Side-chain edits in a minibinder against N5-carboxyaminoimidazole ribonucleotide mutase

A phenylalanine on an accessible β-strand marks this site on N5-carboxyaminoimidazole ribonucleotide mutase, an enzyme of purine biosynthesis. Loops and helices rich in charged residues surround it. All structures here are computed, and calculation rather than experiment decides whether an edit strengthens binding, weakens it or leaves it alone.

Target sequence: MDKKICIIAGSKSDEDFVKKGTDLLEKYSVPYEIAFISAHRNLHKLIDYIKEKEKQGIEIFITVAGLAAHLPGAVASLTDLPVIGVPKNTEPLHGLDSLLSIVQMPRGIPVATMAVGTHGMINACIMALRILSLKYNWAKKIVEKIREDYAQR

Starting 70-residue binder: MTLSEQLAEAVRQGDTAEAERLARELRAESNRELAAQGTKLRVVEVVAELDEDGEVDIFRVDVRAADANQ

Here is the predicted structure of the unmutated complex.
């Protein structure tokens, strides 16, 4: 099972928020990489990072729109791979600004946007696994196990 | 202060020996937690990088499937 999922957030302060998704990936033993990259100060590093992850076999990016609300759109403009966006519920607008920054992408540069908040982070990881399940039997088995586990709640 | 905060500070100060020690300790702590949860995962790399102003601008963690020695 090779690493296929890469999570990018704009600040280390997003770590606890992202942990809600990485906890799920860890529970089901899904390999991943996470990076906290200050894209507004370091666009060339973001570009190089994305290209390197593509060479390493990453197939899906999960991106967080926190205070760096432009990050999902920037990633989506730099890759042809699926980009899933999670709007963080940041103050003062309770995540409305984060949400609008990623659902209002121009034609041709989509971000697949999840719900505002930590349940959106969890669902981003599950959606990434559902996409991978079209190609990988190991991902299909994990998606089935997640569904069974949630059915018993 | 968390190990990740200590690692970032050691990198900021240019203390490469301390930064390497803290990265090893952070990986070891994370790997003990992953093993205790029964996962088949390992943290293989933790990196902090500086920008032009000497502030940490990239912090990344690489979590992979454990190799045949698991």
């Amino acid at each position: 099972m090779d690493k296929k999922i890469c999570i990018i957030a704009g600040s280390k302060s997003d770590e606890d928020f992202v942990k809600k998704g990485t906890d799920l990936l860890e529970k089901y033993s899904v390999p991943y990489e996470i990076a906290f990259i200050s894209a507004h100060r370091n666009l060339h590093k973001l570009i190089d990072y994305i290209k390197e992850k593509e060479k390493q076999g990453i197939e899906i990016f999960i991106t967080v729109a926190g205070l760096a609300a432009h990050l999902p759109g920037a990633v989506a403009s730099l890759t042809d791979l699926p980009v899933i966006g999670v709007p963080k519920n940041t103050e003062p607008l309770h995540g409305l600004d984060s949400l609008l920054s990623i659902v209002q992408m121009p034609r041709g540069i989509p971000v697949a946007t999840m719900a505002v908040g930590t349940h959106g982070m969890i669902n981003a990881c599950i959606m990434a696994l559902r996409i991978l399940s079209l190609k990988y039997n190991w991902a299909k088995k994990i998606v089935e196990k997640i569904r069974e586990d949630y059915a018993q709640r | 202060m968390t190990l990740s905060e200590q690692l970032a500070e050691a990198v900021r100060q240019g203390d490469t020996a301390e930064a390497e020690r803290l990265a090893r300790e952070l990986r070891a702590e994370s790997n003990r937690e992953l093993a205790a949860q029964g996962t088949k995962l390992r943290v293989v790399e933790v990196v902090a990088e500086l920008d032009e102003d000497g502030e940490v601008d990239i912090f990344r963690v690489d979590v992979r499937a454990a190799d045949a020695n698991q």

The binder's second strand pairs with the target's strand: binder Asp57, Phe59, Val61 and Val63 form backbone hydrogen bonds with target Ser38, Phe36, Ile34 and Tyr32, respectively. Each trial edits the binder and is compared with the running best, initially this starting design.

Q: Binder Val63, in the second strand, rests against its backbone partner, target Tyr32. What does p.Val63Leu do?

A: It is expected to reduce affinity, so valine stays. The model cannot place the variant reliably. A compact, β-branched residue, well suited to strands, may fit here better than a longer one.

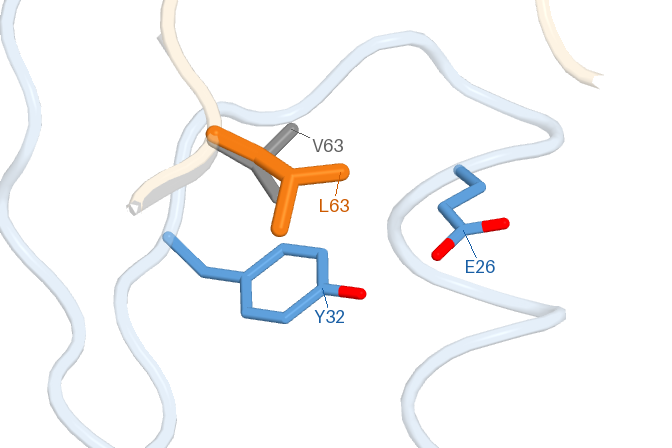
The p.Val63Leu edit near target Glu26 and Tyr32, with the old side chain gray, the new one orange and target residues blue. Here and below, any dashes link polar atoms that lie close in one sampled model; the text follows the consensus of the predictions, so the two can differ.

Q: Binder Ala8, in the first helix, has no lasting contact with the target. How does p.Ala8Glu fare?

A: The variant is far more likely to bind, by the model, and becomes the running best. Glu8 forms a salt bridge with target Lys12. Elsewhere, binder Ile58 meets target Tyr49 and binder Arg60 pairs with target Glu33, while binder Leu50 loses a backbone hydrogen bond to target Lys45. The added charge pairing plausibly drives the gain.

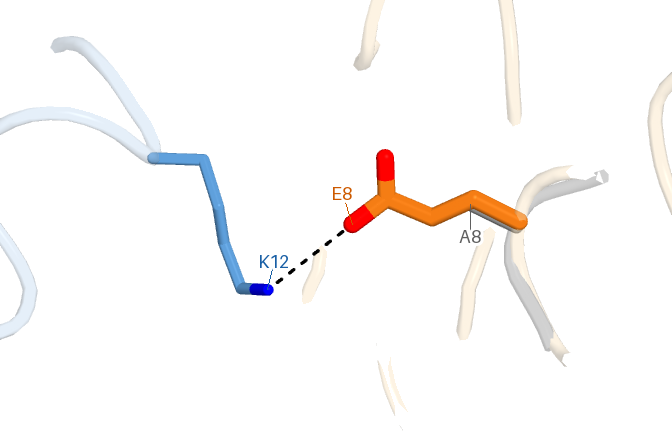
The p.Ala8Glu edit beside target Lys12.

Q: Binder Val61, in the second strand, meets target Ile34 through both backbone and side chain. What follows from p.Val61His?

A: Affinity is expected to fall, and the edit is dropped. Histidine keeps the same contacts, so they do not explain the result. Its polar ring may be a poorer neighbor for isoleucine.

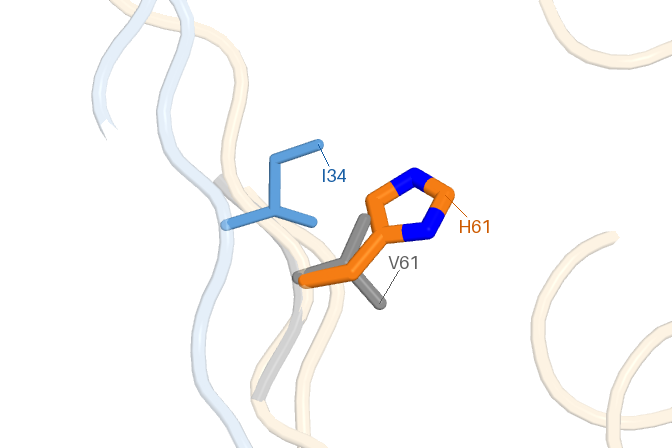
The p.Val61His edit beside target Ile34.

Q: Binder Val56, in a loop, only grazes target Lys12, Phe36 and Ser38. What is the effect of p.Val56Trp?

A: By the model, binding becomes much less likely, and no dependable arrangement of the complex emerges. The bulky indole may crowd the end of the paired strands.

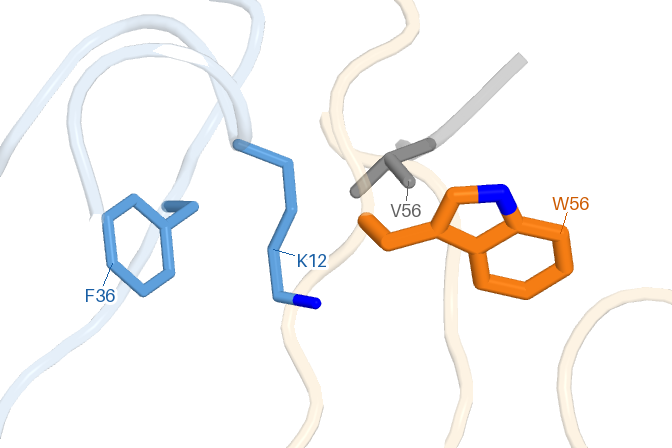
The p.Val56Trp edit overlaid on the earlier pose, with target Lys12 and Phe36.

Q: Binder Leu41, in the first strand, nestles against target Glu26, Ser29, Val30 and Pro31. How does p.Leu41Tyr compare?

A: It is expected to reduce affinity sharply, and the binder's placement becomes uncertain. This niche, where a target helix gives way to a loop, may suit leucine's aliphatic shape better than a long, rigid ring with a polar tip.

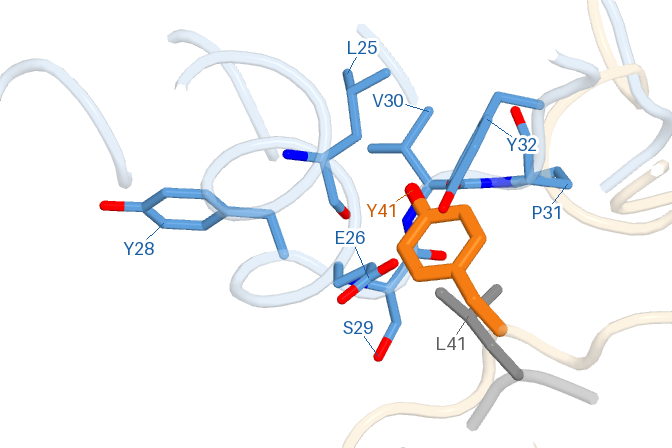
The p.Leu41Tyr edit overlaid on the earlier pose, near target Glu26, Tyr28, Ser29, Val30 and Pro31.

Q: Binder Leu34, in the second helix, lies against target Glu26. What happens with p.Leu34Lys?

A: The model rates this variant far less likely to bind and finds no trustworthy pose. Although lysine could in principle pair with glutamate, nonpolar packing against the glutamate's carbon chain, or within the binder, seems to matter more.

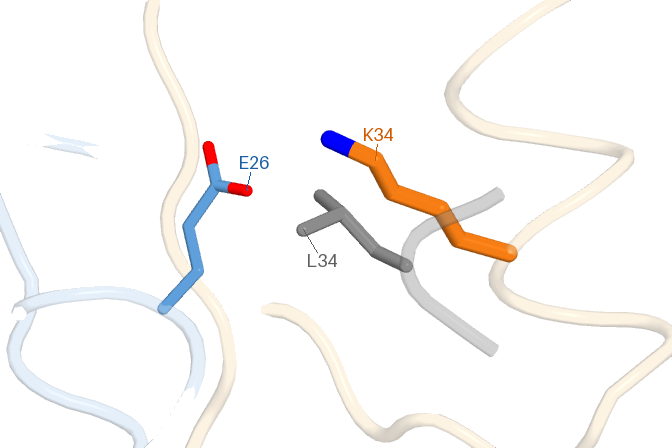
The p.Leu34Lys edit overlaid on the earlier pose, with target Glu26.

Q: Binder Leu50, in the first strand, makes no persistent target contact in the running best. What does p.Leu50Ala bring?

A: It is expected to enhance affinity, and the running best now carries p.Ala8Glu + p.Leu50Ala. Ala50 just brushes target Lys45. Target Tyr49 now meets binder Arg60 instead of Ile58, and binder Glu8 loses its salt bridge to target Lys12. These shifts offer no clear explanation, though a small side chain may let the strands settle more comfortably.

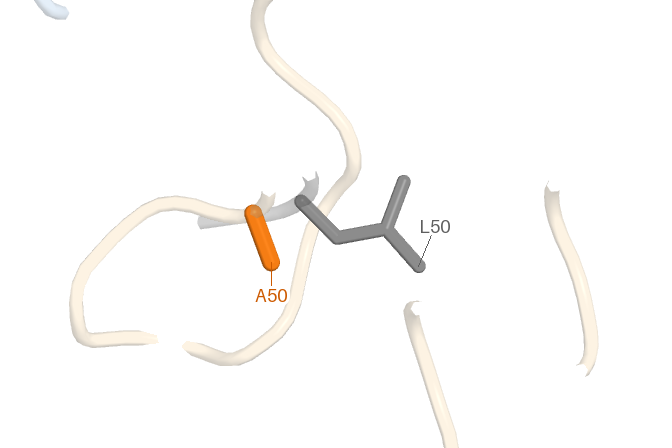
The p.Leu50Ala edit, with no target residue near enough to draw.

Q: Binder Ile58, in the second strand, presses against target Ile37 and Lys45. How does p.Ile58Arg turn out?

A: A large loss of affinity is expected, with no reliable pose. Arginine probably sacrifices nonpolar contact with Ile37 while bringing positive charge next to Lys45.

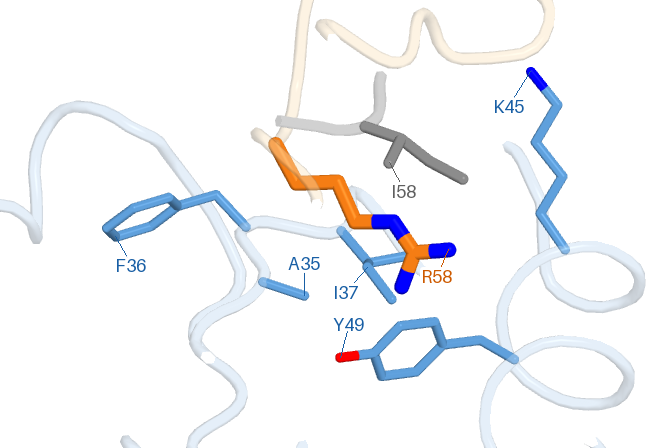
The p.Ile58Arg edit overlaid on the earlier pose, near target Ile37, Lys45 and Tyr49.

Q: Binder Arg64, in the second strand, sits near the like charge of target Lys3. What comes of p.Arg64Ile?

A: The variant is much less likely to bind, by the model. Ile64 makes only glancing contact with target Pro31. Removing a repulsion might seem helpful, and the contacts leave the loss unexplained. Arginine may support the binder's own structure.

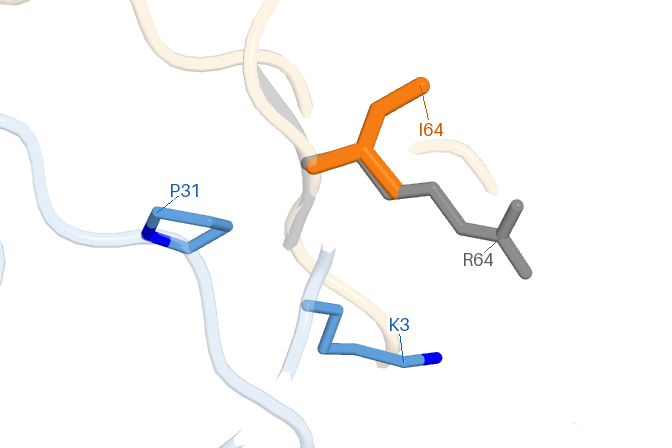
The p.Arg64Ile edit with target Lys3 and Pro31.

Q: Binder Val63 still hydrogen-bonds to the backbone of target Tyr32 and leans on that residue. What does p.Val63Trp do?

A: It is expected to reduce affinity greatly, and the complex is left poorly defined. Together with the leucine result, this suggests limited room, with greater bulk carrying a greater cost.

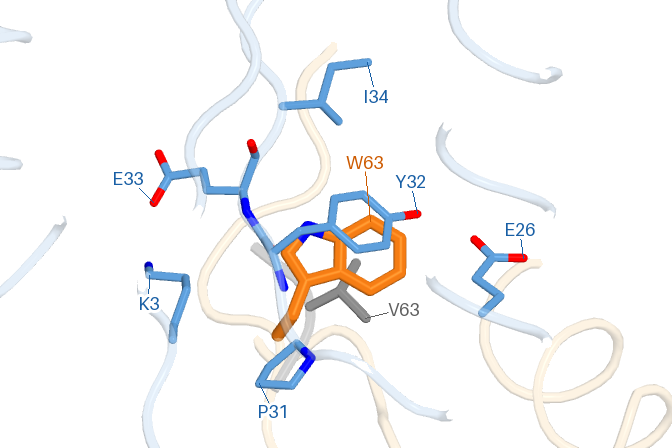
The p.Val63Trp edit overlaid on the earlier pose, near target Glu26, Pro31, Tyr32 and Ile34.

Q: Binder Leu41 has acidic Glu26 among its target neighbors, alongside Ser29, Val30 and Pro31. How does p.Leu41Lys fare?

A: Binding is far less likely, according to the model, which settles on no clear pose. Partly burying a charge beside valine and proline probably costs more than attraction to Glu26 could repay.

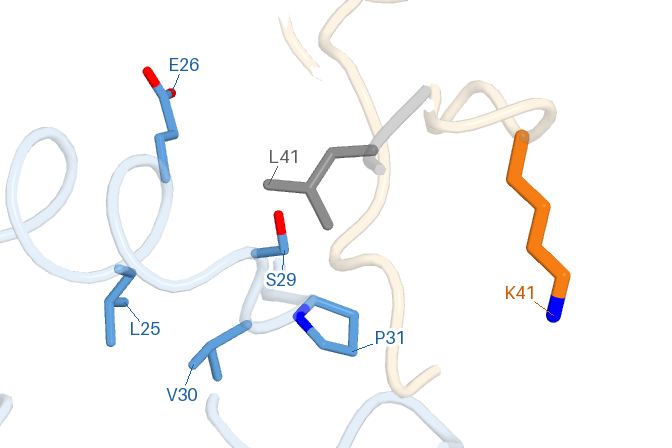
The p.Leu41Lys edit overlaid on the earlier pose, with target Leu25, Glu26, Ser29, Val30 and Pro31.

Q: Binder Ala50 lightly touches target Lys45 from the first strand. What follows from p.Ala50Val?

A: Expected affinity drops steeply, so alanine stays. The variant cannot be positioned with confidence. Since alanine outranks both leucine and valine, the position appears to favor a small residue, and branching close to the backbone may be especially awkward.

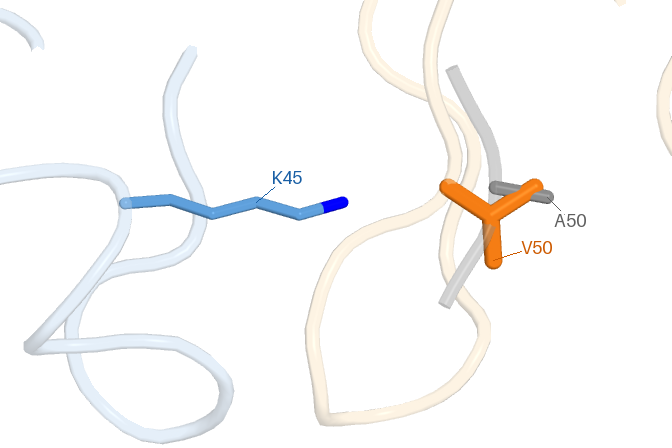
The p.Ala50Val edit overlaid on the earlier pose, with target Lys45.

Q: Binder Asp53, in the loop between the strands, forms a salt bridge with target Arg41. What is the effect of p.Asp53His?

A: The variant is about as likely to bind, by the model, and the running best keeps aspartate. His53 has no stable target contact. The bridge seems dispensable, perhaps because binder Asp51 also pairs with Arg41.

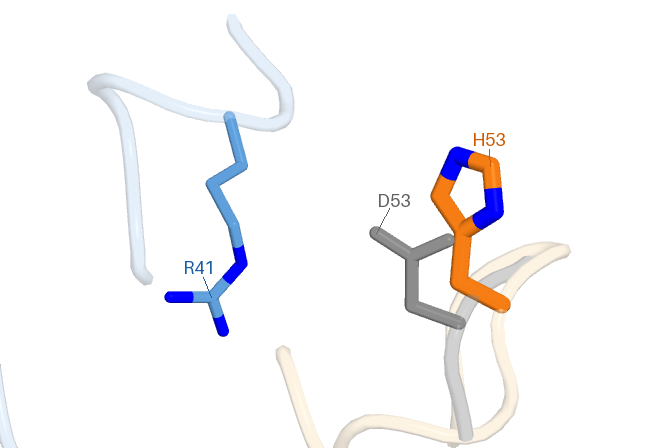
The p.Asp53His edit beside target Arg41.

Q: Binder Leu41 remains against target Glu26, Ser29, Val30 and Pro31. What does p.Leu41Tyr do now that the binder carries Ala50?

A: Again it is expected to reduce affinity severely, without a dependable pose. The same result in both backgrounds points to a local mismatch between tyrosine and this niche.

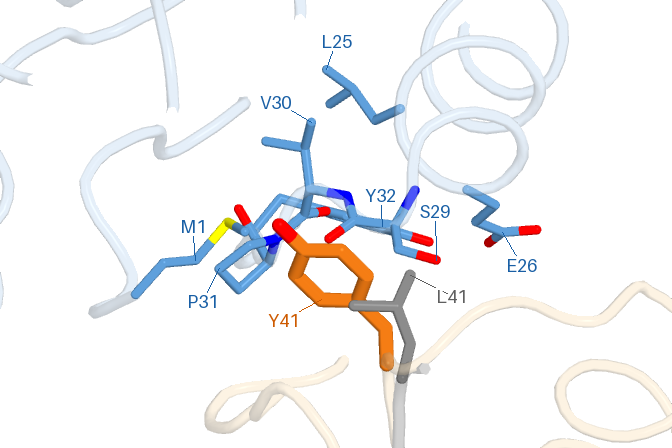
The p.Leu41Tyr edit overlaid on the earlier pose, near target Met1, Glu26, Ser29, Val30 and Pro31.

Q: Binder Asp51, in the loop after the first strand, makes a salt bridge to target Arg41. How does p.Asp51Leu compare?

A: The model finds binding much less likely and the placement unclear. Leucine cannot pair with arginine and may also disturb the turn, a shape aspartate often stabilizes. Asp51 looks more important than Asp53, although their replacements differ.

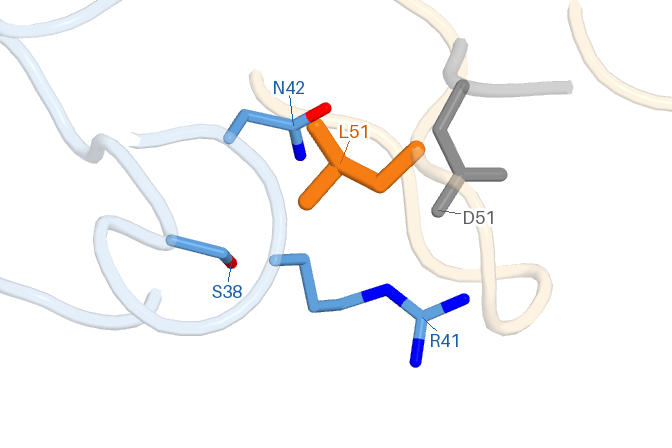
The p.Asp51Leu edit overlaid on the earlier pose, with target Ser38, Arg41 and Asn42.

Q: Binder Glu49, in the first strand, has a salt bridge with target Lys45 in the running best. What happens with p.Glu49Asp?

A: Despite preserving charge, the edit is expected to reduce affinity greatly. No convincing pose results. Aspartate is one methylene shorter and less at home in strands, so either reach or backbone preference could be responsible.

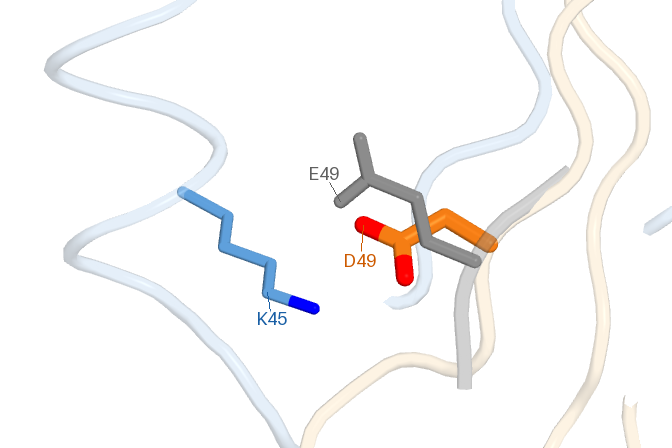
The p.Glu49Asp edit overlaid on the earlier pose, with target Lys45.

Q: Binder Val61 pairs with the backbone of target Ile34 and lies against that residue. What comes of p.Val61Tyr?

A: Affinity is expected to stay roughly level, and valine is retained. Tyr61 preserves both the hydrogen bonding and the packing. A ring apparently fits, so histidine's trouble is more plausibly polarity or weaker strand preference than size.

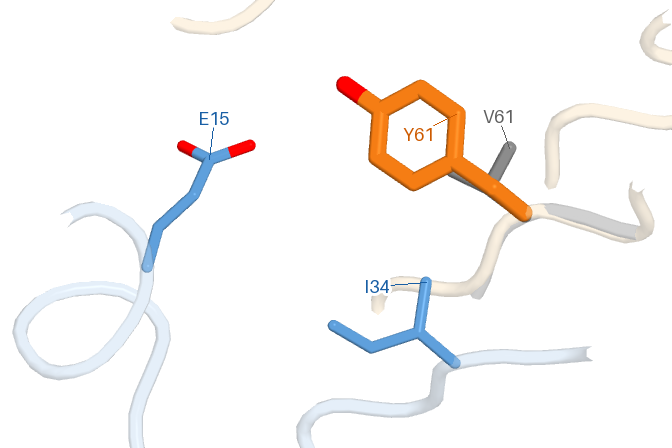
The p.Val61Tyr edit with target Glu15 and Ile34.

Q: Binder Leu34 still contacts target Glu26 from the second helix. How does p.Leu34His turn out?

A: This variant is less likely to bind, by the model. His34 still touches Glu26, but binder Lys40 loses its backbone hydrogen bond to target Ser29, and binder Leu41 parts from target Pro31. As with lysine, a polar replacement seems to unsettle this end of the interface.

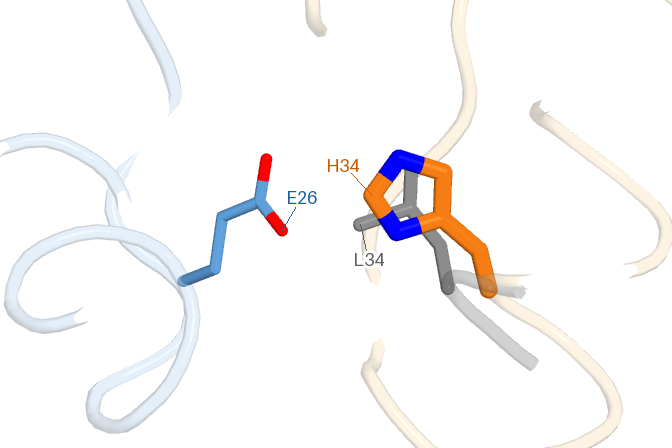
The p.Leu34His edit beside target Glu26.

Q: Binder Leu41 occupies the niche lined by target Glu26, Ser29, Val30 and Pro31. What does p.Leu41Thr do?

A: A large reduction in affinity is expected, and the model gives no firm placement. Threonine suits strands but is probably too short and polar here. With tyrosine and lysine also disfavored, both leucine's shape and its nonpolar character appear to count.

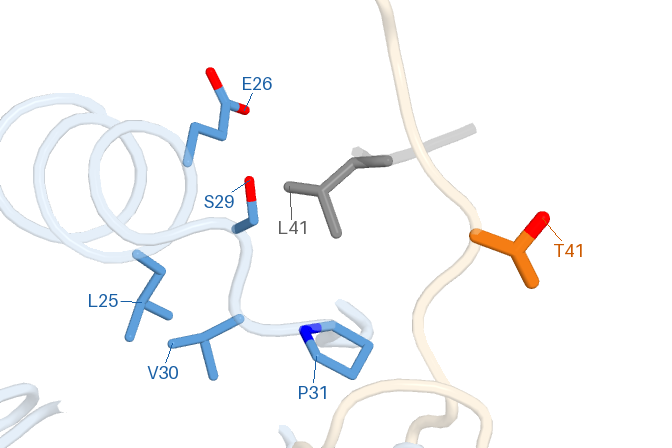
The p.Leu41Thr edit overlaid on the earlier pose, with target Leu25, Glu26, Ser29, Val30 and Pro31.

The best design of the series is p.Ala8Glu + p.Leu50Ala. By the model, it is far more likely to bind than the start, and its interface is predicted with confidence.

Final sequence: MTLSEQLEEAVRQGDTAEAERLARELRAESNRELAAQGTKLRVVEVVAEADEDGEVDIFRVDVRAADANQ

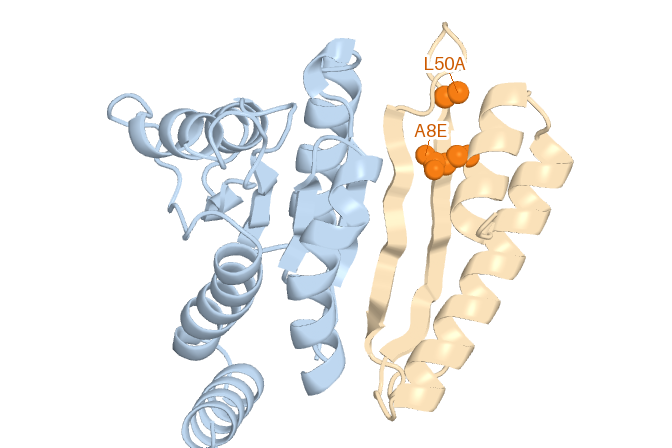
The whole final complex, with the target pale blue, the binder pale orange and the side chains that differ from the start as orange spheres.

The predictions favor a binder whose strand pairs with the target from Tyr32 to Ser38, through binder positions 57, 59, 61 and 63. Along it they prefer nonpolar Ile58, valine or tyrosine at 61, and compact Val63. Binder Phe59 lies against target Lys12 and Phe36, and binder Asp57 engages target Asn42 and Lys45, though neither binder position is varied. At one end, binder Leu34 and Leu41, together covering target Glu26 and the following loop, outrank every replacement tried.

At the other end, the predictions favor acids facing basic residues: binder Glu49 with target Lys45, and binder Asp51 with target Arg41, while binder Asp53 appears more forgiving. They also favor small Ala50 in the binder, along with Glu8, although its salt bridge to target Lys12 is absent from the final model, and Arg64, for reasons the contacts do not reveal. They argue against added bulk at binder positions 50, 56 and 63, positive charge at 58, histidine at 61, polar replacements for Leu34 or Leu41, a shorter acid at 49, and trading the acid at 51 for leucine.